# Refining a nanobody against holo-[acyl-carrier-protein] synthase

The starting design is a 123-residue nanobody that sits against holo-[acyl-carrier-protein] synthase from Lactobacillaceae using all three of its binding loops, or CDRs.

Target: MIKGLGVDIAEIDRVRKIYGKHPKFVDKILNPDEIEVFDSLNTEKQKMTYLTGRFSSKESFTKAMGTGLGKIGFHDLSILNHPSGQPYIKTDIFDGNIQISISDTDELVITEVIIEEE

Starting nanobody: QVQLVESGGGVVQPGRSLRLSCAASGFTSRGFEEGWYRQAPGKQRELVASIIIIVDDTNYADSVKGRFTISRDNSKNTMYLQMNSLKPEDTAVYYCARGDRPVPFTPSNIDYWGQGTQVTVSS

In silico complex, binder last:
Amino acid sequence: MIKGLGVDIAEIDRVRKIYGKHPKFVDKILNPDEIEVFDSLNTEKQKMTYLTGRFSSKESFTKAMGTGLGKIGFHDLSILNHPSGQPYIKTDIFDGNIQISISDTDELVITEVIIEEE
Amino acid sequence: QVQLVESGGGVVQPGRSLRLSCAASGFTSRGFEEGWYRQAPGKQRELVASIIIIVDDTNYADSVKGRFTISRDNSKNTMYLQMNSLKPEDTAVYYCARGDRPVPFTPSNIDYWGQGTQVTVSS
């Protein structure tokens, strides 16, 4: 049974400008396991798309959970990839099924999260 | 239900100060950017000041730089605009605004608006 749905859209250039002015933005958004991936990316474009996608994914998850009052922090979940490249959410704050999809263009990232309880 | 509620408007003489408040309630996300727009009669809404919540990065319209200061108290989920050295040209309805996405802080991208508070600067 679907319990929640969250969608988010983010501009890569907006995130790029913030990161350029405030490099610690990465530390505020990403967990160590996500930072390892971020640091391993070969181009600035890849890094900015990744960072934008992870910020957006965490907003989509928060919207899907609907818990209110900012109870879910950026560090309460990581968005990682299976060997296939498919993204997934690693978190201890929800035990049900979590589905995530991430799409991007040169300019935008869109993310969607669906949560289900068994 | 999400709400943005402004307060602190009023009628003041030129050269005086006012402090506007914008209380946010009911939000499920922490937000990305908040700020103040103003609208004088017969004019379009214009940006006054904004703040990117996560990094406390502020931006000001040229007409208010050095006179106005935007700030947030995260414990009260409240944004402030300190308006010093007020001029008749600052007369307008002031709206607080909030965007939840990392997109430019423009009227078309803003997700939530307050109802507005009147500031009138006249002798």
């Amino acid at each position: 049974m679907i319990k929640g749905l969250g969608v988010d859209i983010a501009e890569i250039d907006r995130v790029r400008k913030i990161y350029g002015k405030h490099p610690k933005f990465v530390d505020k958004i990403l967990n160590p396991d996500e930072i390892e991936v971020f640091d391993s990316l070969n181009t600035e474009k890849q890094k900015m798309t990744y960072l934008t996608g992870r910020f957006s994914s965490k907003e989509s998850f928060t919207k899907a959970m609907g818990t209110g009052l900012g109870k879910i922090g950026f560090h309460d979940l990581s968005i990682l990839n299976h060997p296939s490249g498919q993204p997934y959410i690693k978190t201890d704050i929800f035990d049900g099924n979590i589905q995530i999809s991430i799409s991007d263009t040169d300019e935008l990232v869109i993310t969607e999260v669906i949560i289900e309880e068994e | 239900q999400v709400q943005l509620v402004e307060s602190g408007g009023g009628v003041v003489q030129p050269g005086r100060s006012l402090r506007l408040s914008c209380a946010a309630s009911g939000f499920t996300s922490r937000g990305f950017e908040e700020g103040w727009y103003r609208q004088a009669p017969g004019k379009q809404r214009e940006l006054v000041a904004s703040i990117i919540i996560i990094v406390d990065d502020t931006n000001y319209a040229d007409s208010v730089k050095g006179r106005f200061t935007i700030s947030r108290d995260n414990s009260k989920n409240t944004m402030y605009l300190q308006m010093n050295s007020l001029k008749p040209e600052d007369t307008a309805v002031y709206y607080c605004a909030r965007g939840d996405r990392p997109v430019p802080f423009t009227p078309s991208n803003i997700d939530y608006w307050g109802q507005g508070t009147q500031v009138t600067v006249s002798s």

Numbering is sequential along each chain and follows no antibody scheme. CDR1 reaches from the target's helical R14 and I18 to its loop around G66 and I72. CDR2 lies against target I18, K21, H22 and F25, while CDR3 runs beside the strand from I9 to E11. All structures and outcomes here are computed predictions, with no affinity measured.

## Round 1: F32K

Binder F32, in CDR1, rests against target I18 and F55. Lysine here is predicted to weaken binding, so the starting design remains the running best. No reliable bound arrangement emerges, but a charge plausibly fits poorly between these hydrophobic side chains.

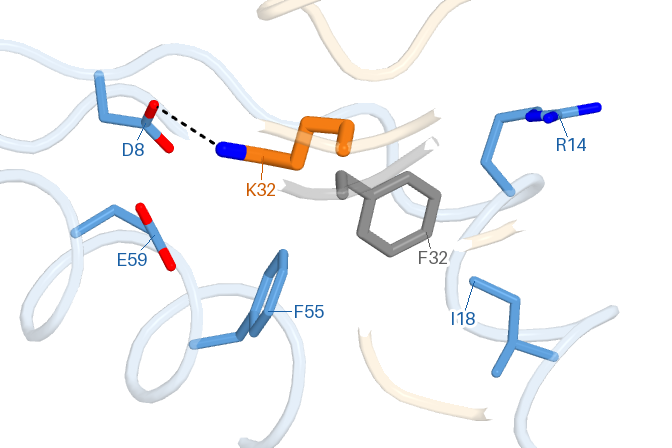
F32K near target I18 and F55, with the old side chain in gray, the new one in orange and target residues in blue. These views use one predicted model apiece and draw its polar contacts as dashes; the text counts only contacts that most of the models share.

## Round 2: T28N

Binder T28, also in CDR1, touches G66 in the target loop. Asparagine leaves predicted binding essentially unchanged and is not kept. It touches G66 too, suggesting that either small polar side chain serves.

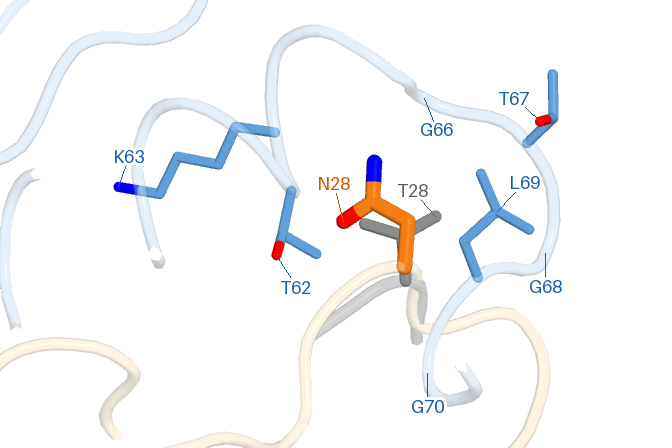
T28N beside target G66, T67 and G70.

## Round 3: R30P+I53L

In CDR1, R30 forms a salt bridge with target E59, hydrogen-bonds to the I72 backbone and touches F74. Binder I53, in CDR2, has no lasting target contact. The pair is predicted to strengthen binding and becomes the running best.

P30 retains only the F74 contact, and L53 still has none. However, binder T28 gains hydrogen bonds to the backbones of target G66 and I72, plus contact with G70. Proline may settle CDR1 into a better shape, though neither edit is tested alone.

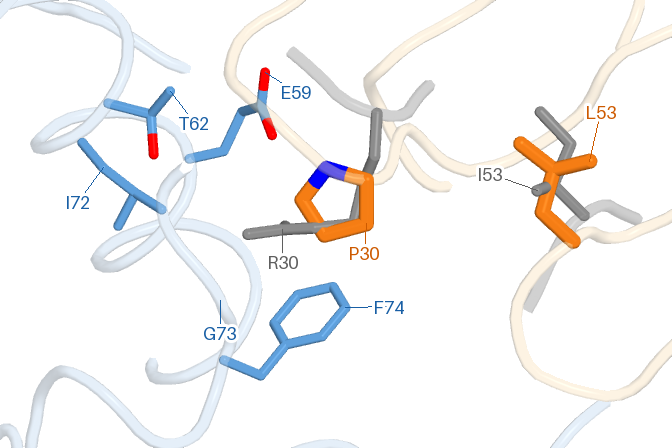
R30P+I53L, with target E59, I72 and F74.

## Round 4: F27W+D100G

F27 in CDR1 grazes target K71, while D100 in CDR3 presses against the similarly charged target E59. Together these edits are expected to hurt, and both are dropped.

W27 finds no stable partner and G100 only brushes target D8, F55 and E59, although binder P30 gains contact with target T62. Lost packing or a looser loop may outweigh any relief of repulsion, but the tryptophan could also be responsible.

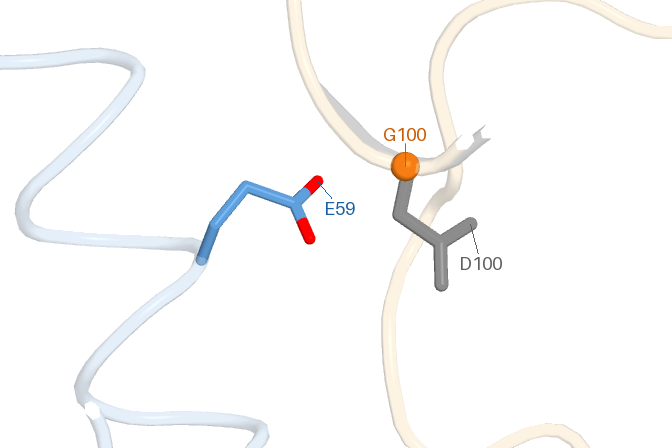
D100G beside target E59.

## Round 5: D57N

D57 in CDR2 makes a salt bridge with target K21 and both touches and hydrogen-bonds to H22. Its neutral counterpart is predicted to impair binding, so aspartate stays.

N57 preserves the H22 contacts but loses the salt bridge, and binder F32 slips off target I18. Because the two side chains are so similar in shape, the missing charge is the likely cause.

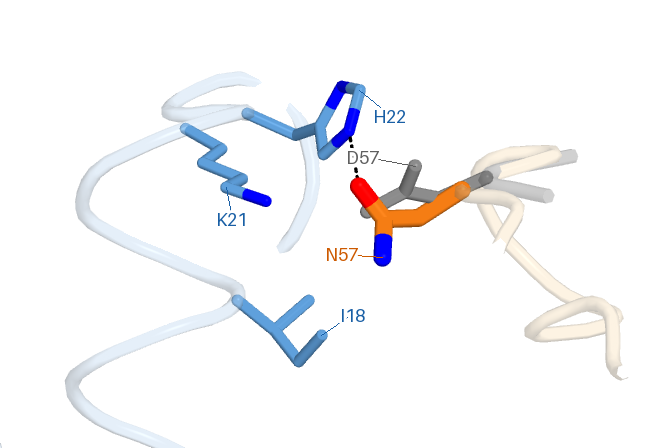
D57N near target I18, K21 and H22.

## Round 6: P104T

P104 in CDR3 leans on target E11. The threonine variant is expected to be a stronger binder and takes over as the running best.

T104 hydrogen-bonds to E11 through both backbone and side chain, and the backbone of binder V103 gains a bond to target R14. Threonine supplies a backbone NH and a hydroxyl, two donors that proline lacks, which probably explains the gain.

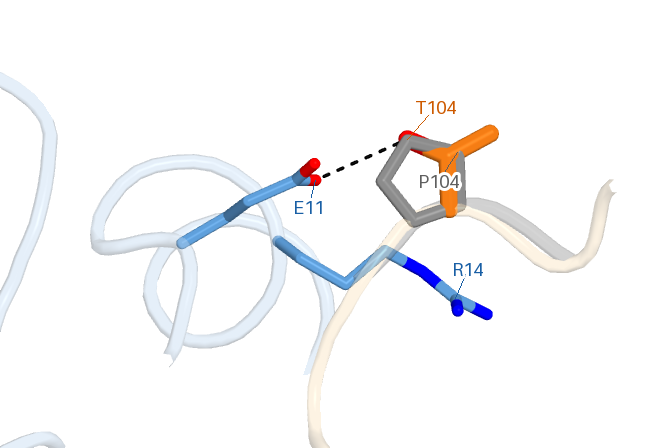
P104T with target E11 and R14.

## Round 7: P30S+T104H

Binder P30 touches target F74, and T104 hydrogen-bonds to target E11. Predicted binding is about the same after this pair, leaving the running best in place.

S30 and H104 reproduce those contacts. Binder S29 loses a hydrogen bond to target E59, while V103 trades its bond to target R14 for contact with A10. Histidine apparently can stand in as a partner for E11, and proline seems dispensable at binder position 30.

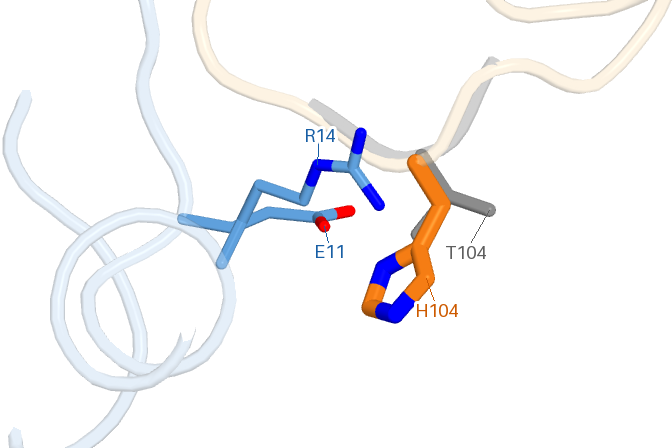
T104H with target E11 and R14.

## Round 8: V55P

V55 in CDR2 nestles against target H22 and F25. Proline is predicted to weaken binding greatly and is discarded.

P55 touches target I18 and H22 but leaves F25. Neighboring binder I54 loses target I29 and F55, and binder S29 loses T62. Proline's constrained backbone may distort CDR2 and pull it out of the hydrophobic patch.

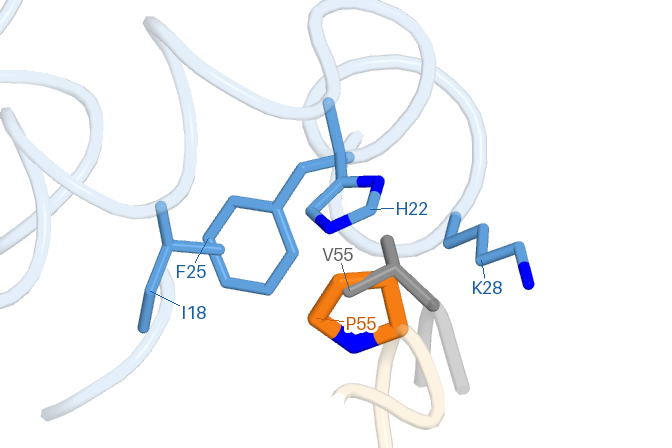
V55P among target I18, H22, F25 and K28.

## Round 9: N109D

N109 in CDR3 makes only glancing contact with target E11. Aspartate is expected to hurt and is not adopted. D109 places a negative charge near that glutamate, so repulsion is the likely cost, even at the edge of the interface.

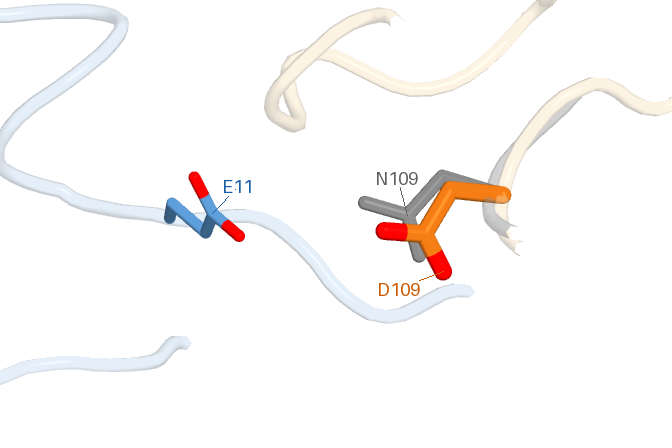
N109D near target E11.

## Round 10: F32I

In the running best, F32 lies against target R14, I18 and F55. Isoleucine is expected to give a weaker binder, so phenylalanine remains.

I32 touches target F55 and E59 but no longer R14 or I18. Binder I54 also loses target F55, and V103 its bond to R14. Taken with the lysine result, this suggests that the site needs the reach of a broad hydrophobic ring.

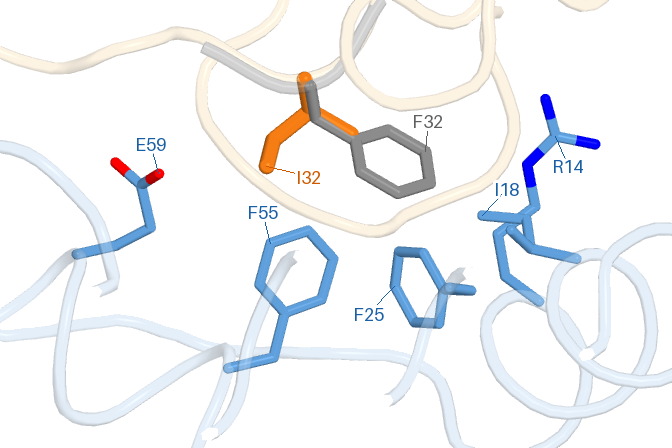
F32I among target R14, I18, F55 and E59.

## Round 11: D57L+T104G

Binder D57 pairs with target K21 and touches H22, while T104 bonds to target E11. The combination is predicted to impair binding and is set aside.

L57 touches K21 without a salt bridge, G104 keeps only the backbone bond to E11, and binder V103 loses its bond to target R14. Each edit removes a polar side-chain interaction, so either could contribute.

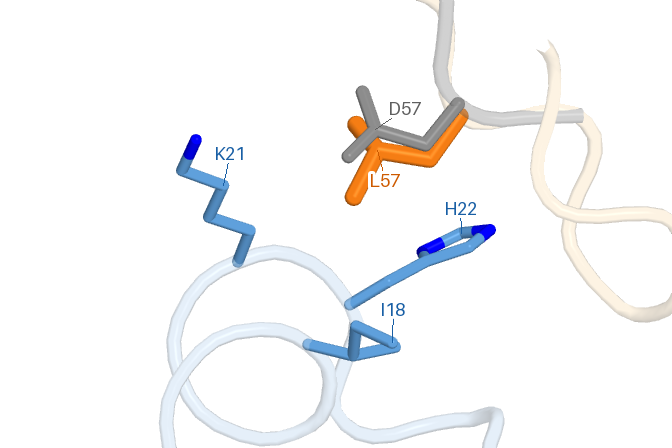
D57L near target I18, K21 and H22.

## Round 12: E33D+V103Y

E33 in CDR1 forms a salt bridge with target R14. V103 in CDR3 touches target E11 and bonds to R14 through its backbone. These edits are expected to hurt severely, and neither is kept.

D33 retains the salt bridge, and Y103 adds contacts with target I9 and A10. Yet binder P102 loses its backbone bond to target E11, S29 its bond to E59, and I54 its contact with F55. The bulkier tyrosine, the shorter aspartate or both may shift the loops out of position.

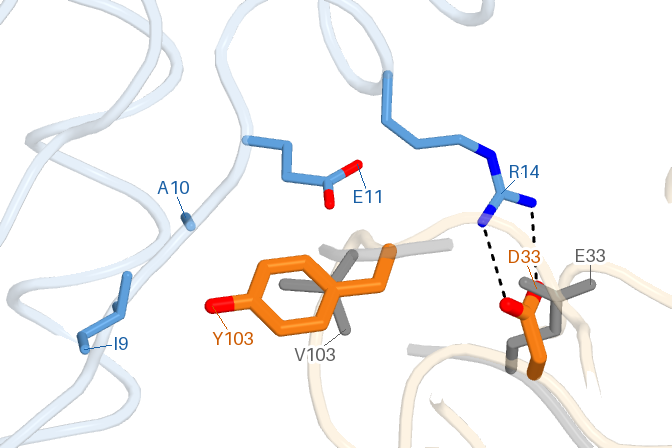
E33D+V103Y with target I9, A10, E11 and R14.

## Round 13: P102A

P102 in CDR3 contacts target A10, V15 and F55 and shares a backbone hydrogen bond with E11. Alanine is predicted to improve binding and joins the running best.

A102 keeps only the E11 bond and the F55 contact, and binder V103 loses its bond to target R14. The contacts do not explain the gain; perhaps the backbone is less strained without proline's ring.

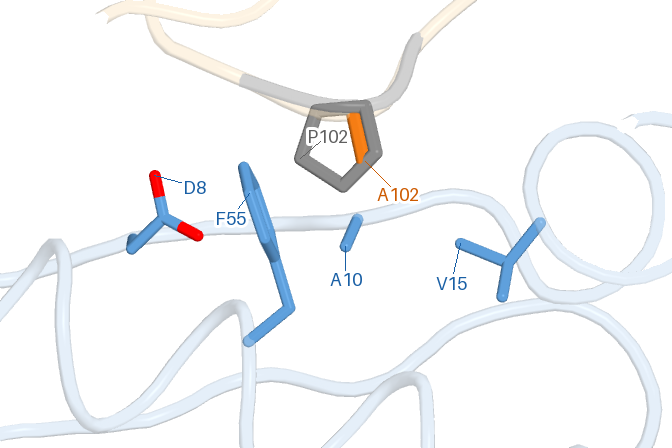
P102A near target A10, V15 and F55.

## Round 14: T28S+V55Y

Binder T28 bonds to the backbones of target G66 and I72 and touches T67 and G70. Binder V55 rests on target H22 and F25. Predicted binding weakens with this pair, so the running best stands.

S28 keeps both bonds and adds one to G70, but loses the packing. Y55 spreads onto target K24 and K28, bonding to the K24 and F25 backbones. Meanwhile, binder S29, I54 and D57 lose packing against target T62, I29 and K21, respectively, and binder R101 nears the likewise positive target K63. The new contacts may come at the expense of the wider fit.

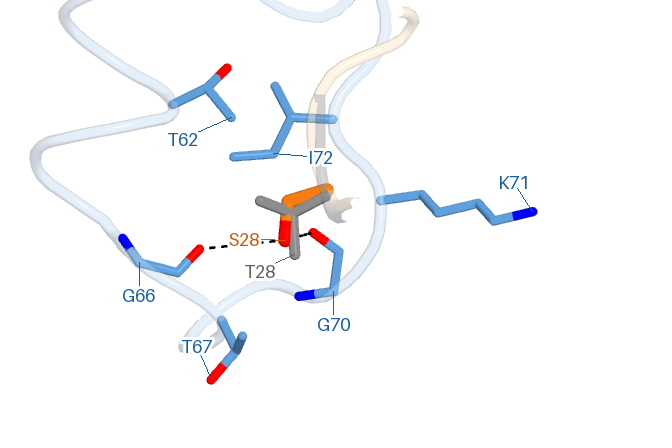
T28S beside target G66, T67, G70 and I72.

## Round 15: D57T+A102M

Binder D57 pairs with target K21 and touches H22, while A102 bonds to target E11 and touches F55. This variant is expected to be a much weaker binder and is not carried forward.

T57 hydrogen-bonds to H22 but has no salt bridge. M102 additionally reaches target V15 and F25, and binder V55 picks up target I18. The lost charge probably contributes, as with D57N, and methionine may add crowding.

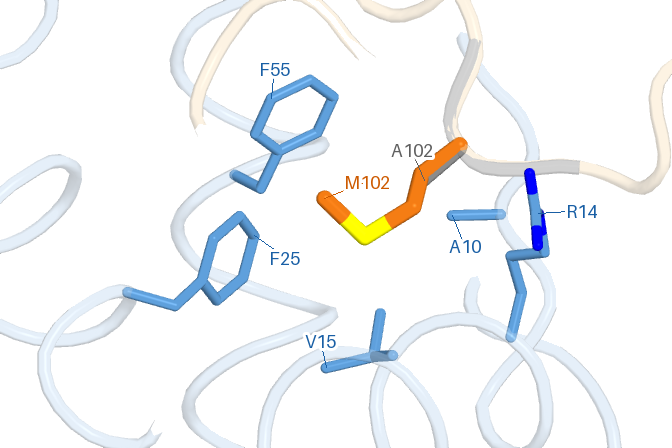
A102M among target V15, F25 and F55.

## The final design

The overall best carries R30P+I53L+P102A+P104T. It has a confidently modelled interface and is expected to be a far stronger binder than the start.

Final nanobody: QVQLVESGGGVVQPGRSLRLSCAASGFTSPGFEEGWYRQAPGKQRELVASIILIVDDTNYADSVKGRFTISRDNSKNTMYLQMNSLKPEDTAVYYCARGDRAVTFTPSNIDYWGQGTQVTVSS

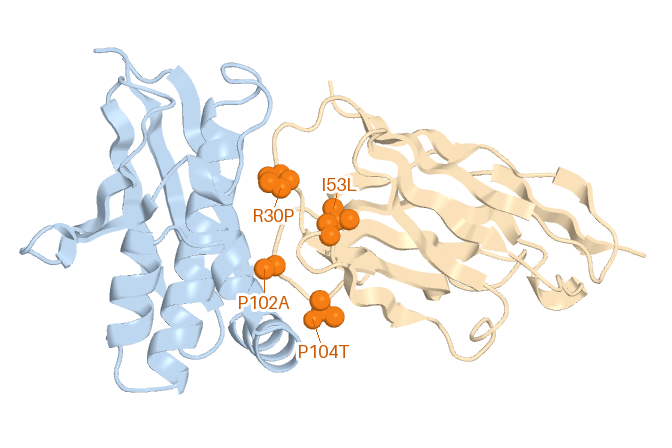
The final complex, with the target in pale blue, the binder in pale orange and side chains that differ from the start as orange spheres.

## What this target wants

The predictions favor a hydrophobic center, with an aromatic ring at binder position 32 and aliphatic I52, I54 and V55 covering target I18, F25 and F55. Around it, acidic binder residues 33 and 57 pair with target R14 and K21, with the clearest evidence for 57.

Along the target strand, they favor a small residue at binder 102 that keeps the backbone bond to E11, and a hydrogen-bond donor such as threonine at 104. At the target loop, they favor binder T28 bonded to the backbone, probably helped by a compact residue at 30.

The changes to avoid, by these predictions, are lysine or isoleucine at binder 32, proline at 55, a neutral residue at 57 and a negative charge at 109. Bulkier residues at 27, 55, 102 and 103 also deserve caution, although each appears only alongside another edit.